The surface covered by the binder on this cobalamin B12-binding domain-containing protein was a patch of loops and neighbouring helices. The loops presented a leucine, a phenylalanine, a threonine and several glycines, while the helices added a mixture of polar and nonpolar side chains.

Target sequence: MNVASRGRVLVAKVGLDGHDRGVKVVARILRDAGYEVIYTGLFQTPDSVAASAVDEDVDVIGLSLLSGAHLTLAPAVVDKVREAGSEIPVVVGGIVPEQDIAELHAAGVAGVLTPGATAKDVVAAIDRAIGSRT

The starting design was an 87-residue minibinder: SEFFILNKQQKKNILIVLLYMYKVMIKKAKKYIKKKGKDKKSEKMLKIIKELKKRIKIANKDPSDVVLNELKKFLQDGFKEVMKLAQ

Backbone model:
């Protein structure tokens, strides 16, 4: 048996967006790549995401956010994770204007993925985020 | 927009996220006004924000599926419009 755990990924939709097809595709990509994926479901808050991530001892959080809310909701998730005493990295997926990427990184977001990201891009971003913990 | 039957925790989560997004809309409108001054676009943005505040107060008192789904739709439409106007 040559199965190696690549890590545990919490995938969450924070906000009011009820469309989960894209995040389910991302979860499938990561599972196929050897990650253990926990999908929290719809309508999560920053508090509920951070609590789940700590309770599940995940290596990385993948957030799916509605465009325009990313500068509020993604930093809030990072803050809640840090308040819990954890360094779990956060990767944001969605339509993020280029000018906002630097602000997200300044707030502690480890990476940003566009909606057009390939499966390889998704896996690479998660690998980088997990590796950056050290 | 789809109509959702919401459990107790989802109702609470929706109200919390509404407050976060409400703050985003206010911040965007204020930034626009600081740069461009008050105009017809900012008046429309502020009208949307004011109505959203009113609807959030109603939802806090009556967090039924009907009220929350209507608020979710209003916010999604209003958020898009505020972001478009502020471009």
């Amino acid at each position: 048996m040559n199965v190696a755990s690549r890590g545990r990924v919490l995938v969450a939709k924070v906000g009011l967006d009820g469309h989960d097809r894209g995040v389910k595709v991302v979860a499938r990509i990561l599972r196929d790549a050897g990650y253990e994926v926990i999908y929290t479901g719809l309508f999560q808050t920053p508090d509920s995401v951070a609590a789940s991530a700590v309770d599940e001892d995940v290596d990385v959080i993948g957030l799916s956010l509605l465009s325009g809310a990313h500068l509020t909701l993604a930093p809030a998730v990072v803050d809640k994770v840090r308040e819990a005493g954890s360094e779990i990295p956060v990767v944001v997926g969605g339509i993020v204007p280029e000018q906002d990427i630097a602000e997200l990184h300044a707030a502690g977001v480890a990476g940003v993925l566009t909606p057009g990201a390939t499966a390889k891009d998704v896996v690479a971003a998660i690998d980088r985020a997990i590796g950056s913990r050290t | 927009s789809e109509f959702f039957i919401l459990n107790k925790q989802q109702k609470k989560n929706i109200l919390i996220v509404l407050l976060y997004m409400y703050k985003v809309m206010i911040k965007k409108a204020k930034k626009y006004i600081k740069k461009k001054g008050k105009d017809k676009k900012s008046e429309k943005m502020l009208k949307i924000i004011k109505e959203l505040k009113k609807r959030i107060k109603i939802a806090n008192k009556d967090p039924s599926d009907v009220v929350l789904n209507e608020l979710k739709k209003f916010l999604q439409d209003g958020f898009k419009e505020v972001m478009k106007l502020a471009q």

Every structure and binding outcome described here came from computational prediction, with nothing measured at the bench. At the start, the binder's first helix lay across target Leu16, Phe43 and Thr45 and reached target Thr72. Its third helix also met target Leu16, and its N-terminal loop rested against target Phe43. Each trial altered the best design so far.

The first change was Asn13→Tyr, in the binder's first helix, where the asparagine hydrogen-bonded to the backbone of target Phe43 and touched target Thr45. The predicted hold on the target was far looser. No reliable pose emerged for the variant, but a bulky ring probably could neither fit the asparagine's space nor reproduce its bond.

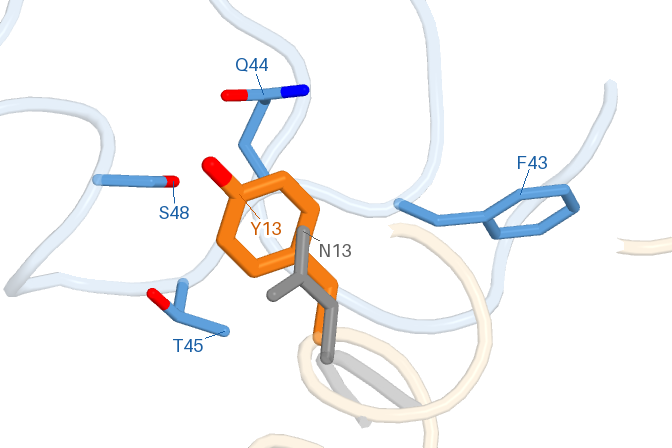
Asn13→Tyr is overlaid on the earlier pose, with the old side chain gray, the new one orange, and target Phe43, Gln44, Thr45 and Ser48 blue. Dashes in these pictures mark polar contacts in a single prediction; the discussion ignores those that don't recur across predictions.

Arg55→Lys altered a second-helix residue that had no consistent contact with the target. Predicted binding was probably indistinguishable from that of the starting design, which was retained. The lysine also stayed clear of the target and kept the positive charge, so the interface had little reason to respond.

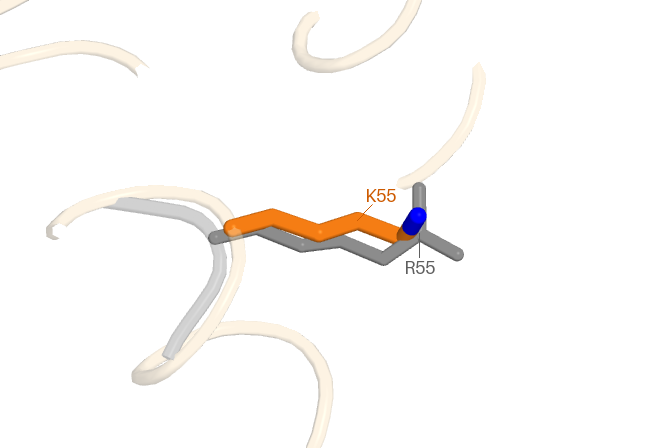
Arg55→Lys is shown with no target residue near enough to draw.

Lys72→Ala shortened a third-helix side chain that lay against target Leu16. The modelled result was a probable wash, and the change was dropped. Alanine still reached that leucine. Elsewhere, binder Glu2, Gln10 and Phe79 gained contacts while binder Tyr20 and Met21 lost some, and these shifts may have cancelled out.

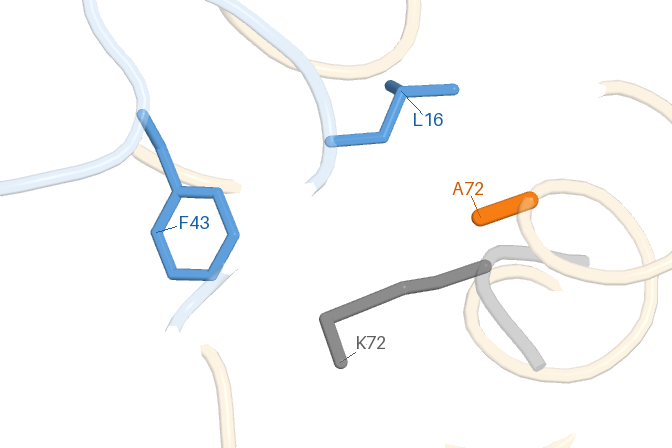
Lys72→Ala is shown beside target Leu16 and Phe43.

Lys72→Glu reversed the charge of the same residue beside target Leu16. The computed hold was neither tighter nor looser, so lysine stayed. Glutamate kept the contact, while binder Gln76 reached target Leu66 and binder Met21 left target Leu16. Together, the two variants suggested that neither length nor charge mattered much here.

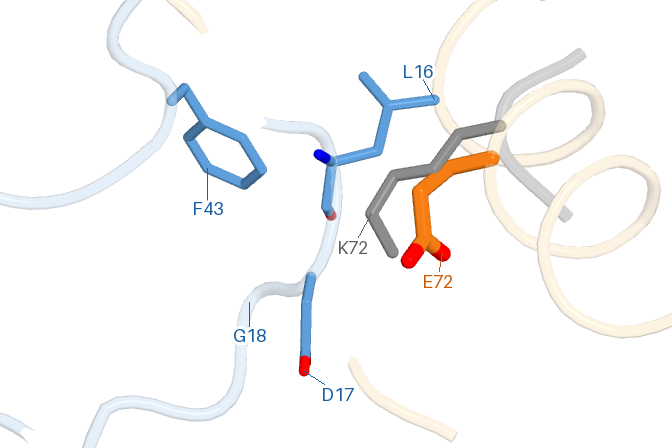
Lys72→Glu appears with target Leu16, Asp17, Gly18 and Phe43.

Leu18→Val trimmed a first-helix residue that also leaned on target Leu16. The variant was predicted to bind about as well as the starting design and was set aside. Valine only grazed the target leucine, and binder Met21 lost touch with it, but a new contact between binder Gln10 and target Phe43 may have compensated.

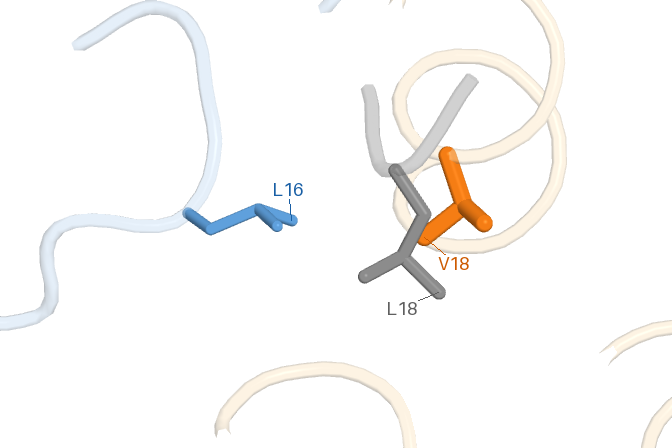
Leu18→Val is shown next to target Leu16.

Ile16→Val removed a methyl group from a first-helix residue resting on target Thr45. For predicted binding this was a probable draw, and isoleucine remained. Valine made the same contact, presumably because it preserved the branched, nonpolar shape.

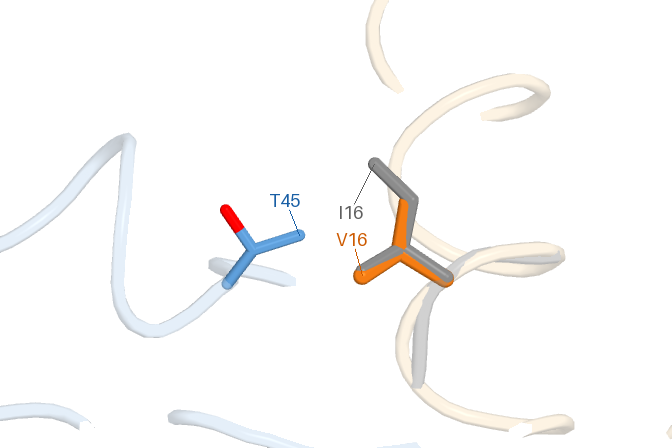
Ile16→Val is shown against target Thr45.

Val24→Ala came farther along the first helix, where the valine met target Thr72. The predicted hold was far tighter, and this became the best design so far. Alanine still touched the threonine. Binder Tyr20 left that residue and hydrogen-bonded to target Asp47, binder Lys72 bonded to the backbone of target Leu16, and binder Gln10 met target Phe43, although binder Leu18 lost its contact. The smaller side chain, which also suits a helix better, probably let the binder settle more comfortably.

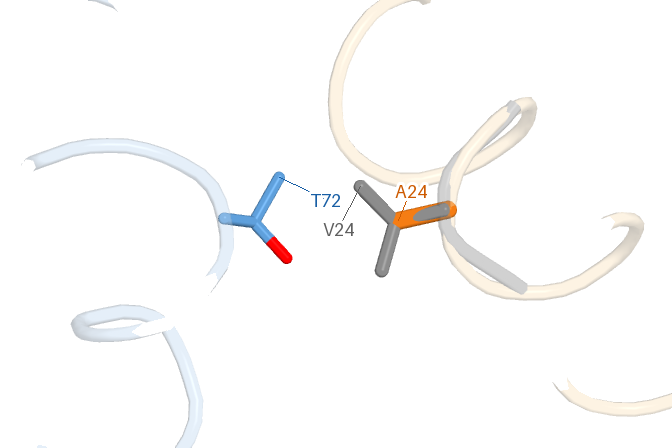
Val24→Ala is shown at target Thr72, with the old binder overlaid on the new pose.

Glu2→Tyr altered the binder's N-terminal loop, where the glutamate only brushed target His19. Modelled binding was probably looser than in the best design so far, and the change was rejected. Yet the tyrosine both lay against the histidine and hydrogen-bonded to it, so the contacts did not explain the result.

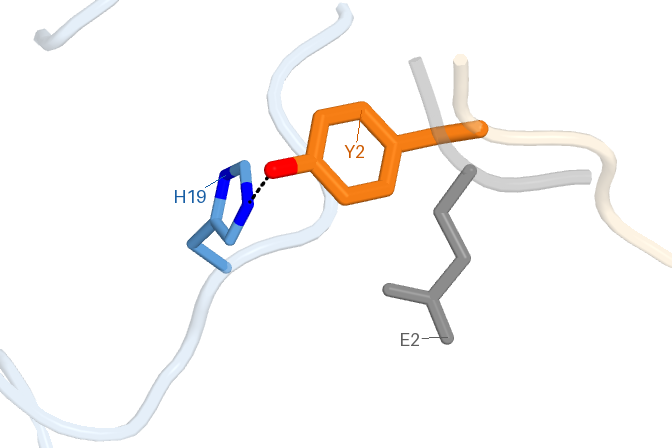
Glu2→Tyr appears beside target His19.

Ile14→Phe put a ring in the first helix, where the isoleucine touched target Leu16 and Phe43. The prediction was a probable wash, leaving isoleucine in place. The ring contacted only the leucine, and its larger surface may have offset losing target Phe43.

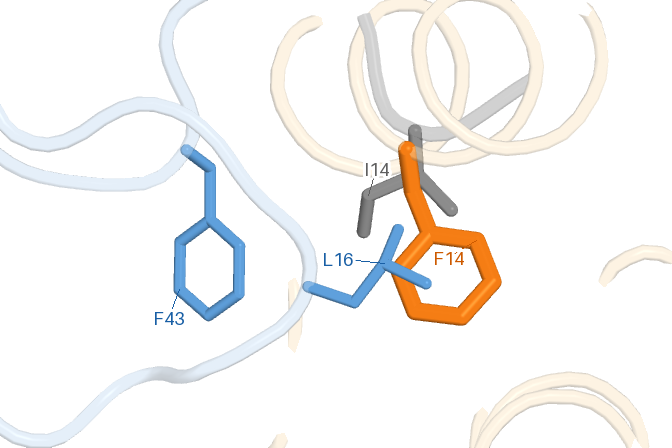
Ile14→Phe is shown with target Leu16 and Phe43.

Leu75→Thr placed a smaller, more polar residue in the third helix, where the leucine by then only skimmed target Leu16. The computed hold was tighter, and the change was carried forward with Ala24. Threonine made fuller contact with the target leucine, binder Leu18 returned to it, and binder Lys72 reached target Phe43. Less bulk may have allowed both helices to fit around these target loops.

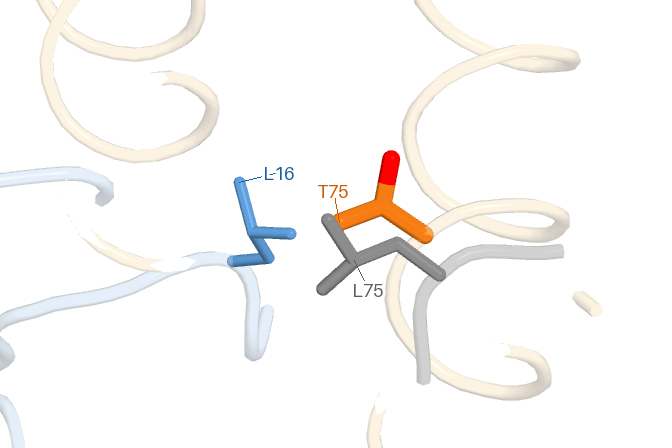
Leu75→Thr is shown near target Leu16.

Met21→Trp enlarged a first-helix residue lying against target Leu16. The prediction was a severe impairment, so methionine stayed. Tryptophan kept that contact and added target Ala69, so lost contacts were no explanation. Its rigid rings may have fitted less easily than a flexible methionine.

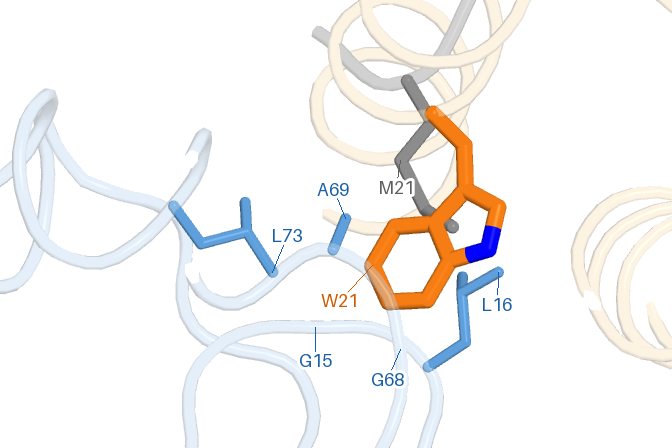
Met21→Trp appears among target Gly15, Leu16, Gly68, Ala69 and Leu73.

Val17→Trp replaced a first-helix residue nestled among target Gly15, Leu16 and Thr45. The modelled grip was far looser, and valine was kept. Tryptophan lost the threonine, binder Leu18 and Met21 came away from target Leu16, and the hydrogen bond from binder Lys72 disappeared. The large side chain probably wedged the surfaces apart.

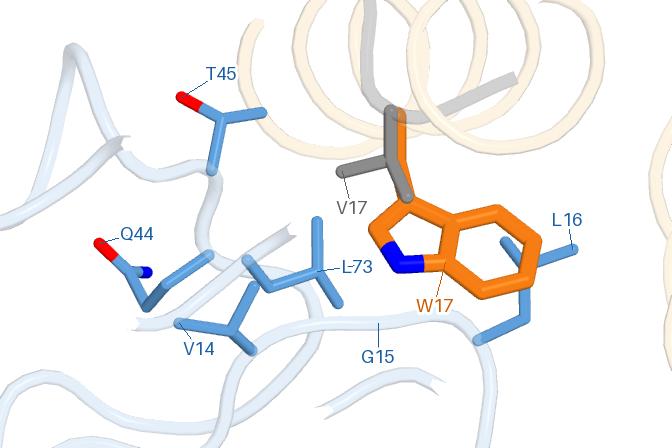
Val17→Trp is shown with target residues including Gly15, Leu16, Gln44 and Thr45.

Tyr20→Glu replaced a first-helix ring that touched target Pro46, Leu73 and Ala76 and hydrogen-bonded to target Asp47. Binding was expected to be far weaker than in the best design so far, which stood. Glutamate gave up all those contacts and scarcely reached target Thr72. The likely costs were an uncovered nonpolar patch and a negative charge near the target's aspartate.

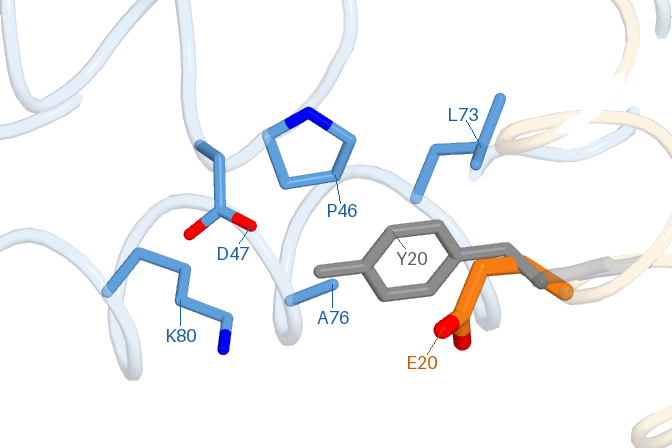
Tyr20→Glu appears with target Pro46, Asp47, Leu73, Ala76 and Lys80.

Phe4→Tyr added a hydroxyl to a binder loop residue resting on target Gly18 and Phe43. It probably made no difference to computed binding and was not adopted. Both contacts persisted, suggesting that the shared ring did the work.

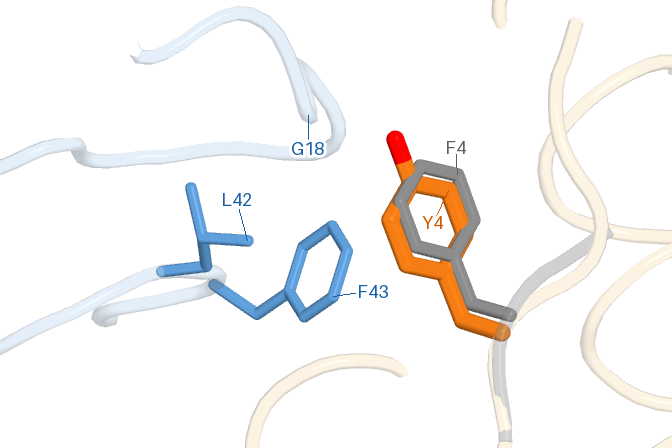
Phe4→Tyr is shown beside target Gly18, Leu42 and Phe43.

Leu18→Val was tried again, now alongside Ala24 and Thr75, with the binder's leucine touching target Leu16. The predicted hold was tighter, making this the best design so far. Valine now sat properly against the residue it had previously only grazed. The intervening changes had perhaps brought the helix into a position that suited a shorter side chain, illustrating how a change can depend on its background.

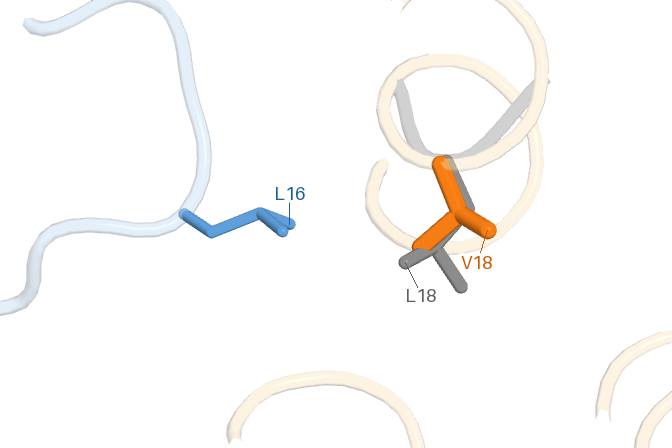
Leu18→Val is shown against target Leu16.

Ile16→Lys introduced a positive charge where the binder's first helix rested on target Thr45. The modelled outcome was a large impairment, and the change was discarded. Lysine still touched the threonine, so the contacts gave no clear cause. Since valine had been tolerated earlier, the position probably preferred a branched, nonpolar side chain to a long, charged one.

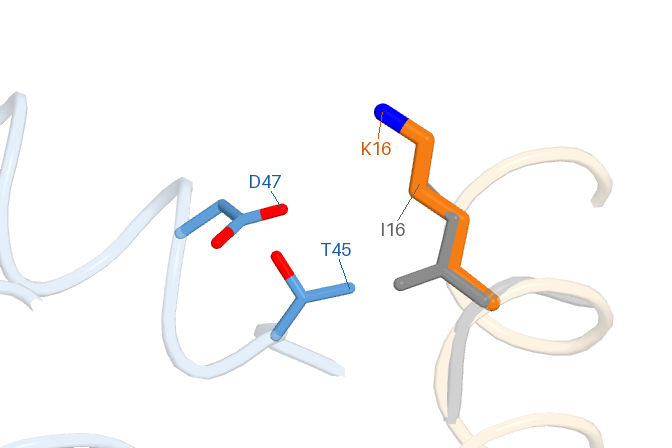
Ile16→Lys appears with target Thr45 and Asp47.

The best design overall combined Val24→Ala, Leu75→Thr and Leu18→Val. It ranked far above the start in predicted binding, and its interface was modelled with confidence.

Final sequence: SEFFILNKQQKKNILIVVLYMYKAMIKKAKKYIKKKGKDKKSEKMLKIIKELKKRIKIANKDPSDVVLNELKKFTQDGFKEVMKLAQ

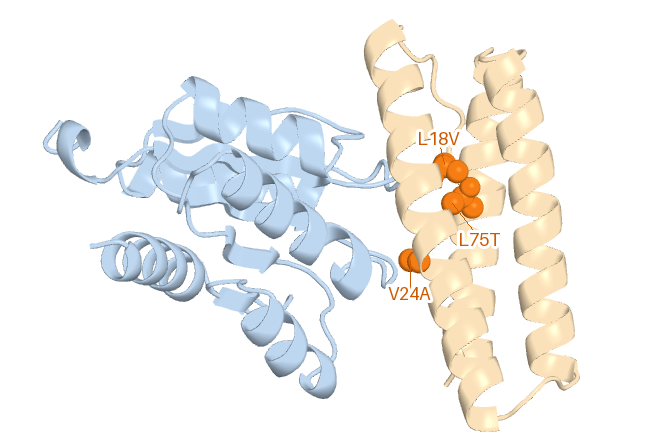
The final complex shows the target in pale blue and the binder in pale orange, with orange spheres marking the side chains that differ from the start.

The predictions favored a binder that surrounded target Leu16 and Phe43 without crowding them. Binder Ile14, Val17, Val18, Met21 and Thr75 gathered around the leucine, with Lys72 and Gln76 alongside, while binder Phe4, Leu6 and Gln10 helped cover the phenylalanine. The most sensitive positions lay along the binder's first helix. There the predictions preferred asparagine at 13 for its bond to the target backbone, a branched nonpolar residue at 16, compact valine at 17, flexible methionine at 21, and tyrosine at 20 to cover nonpolar surface and bond to target Asp47. Smaller side chains were favored at binder positions 24 and 75 and, once those were in place, at 18. Binder positions 4, 14, 55 and 72 tolerated the replacements tried without benefiting. The changes to avoid were large aromatic rings at binder positions 2, 13, 17 and 21, lysine at 16 and glutamate at 20.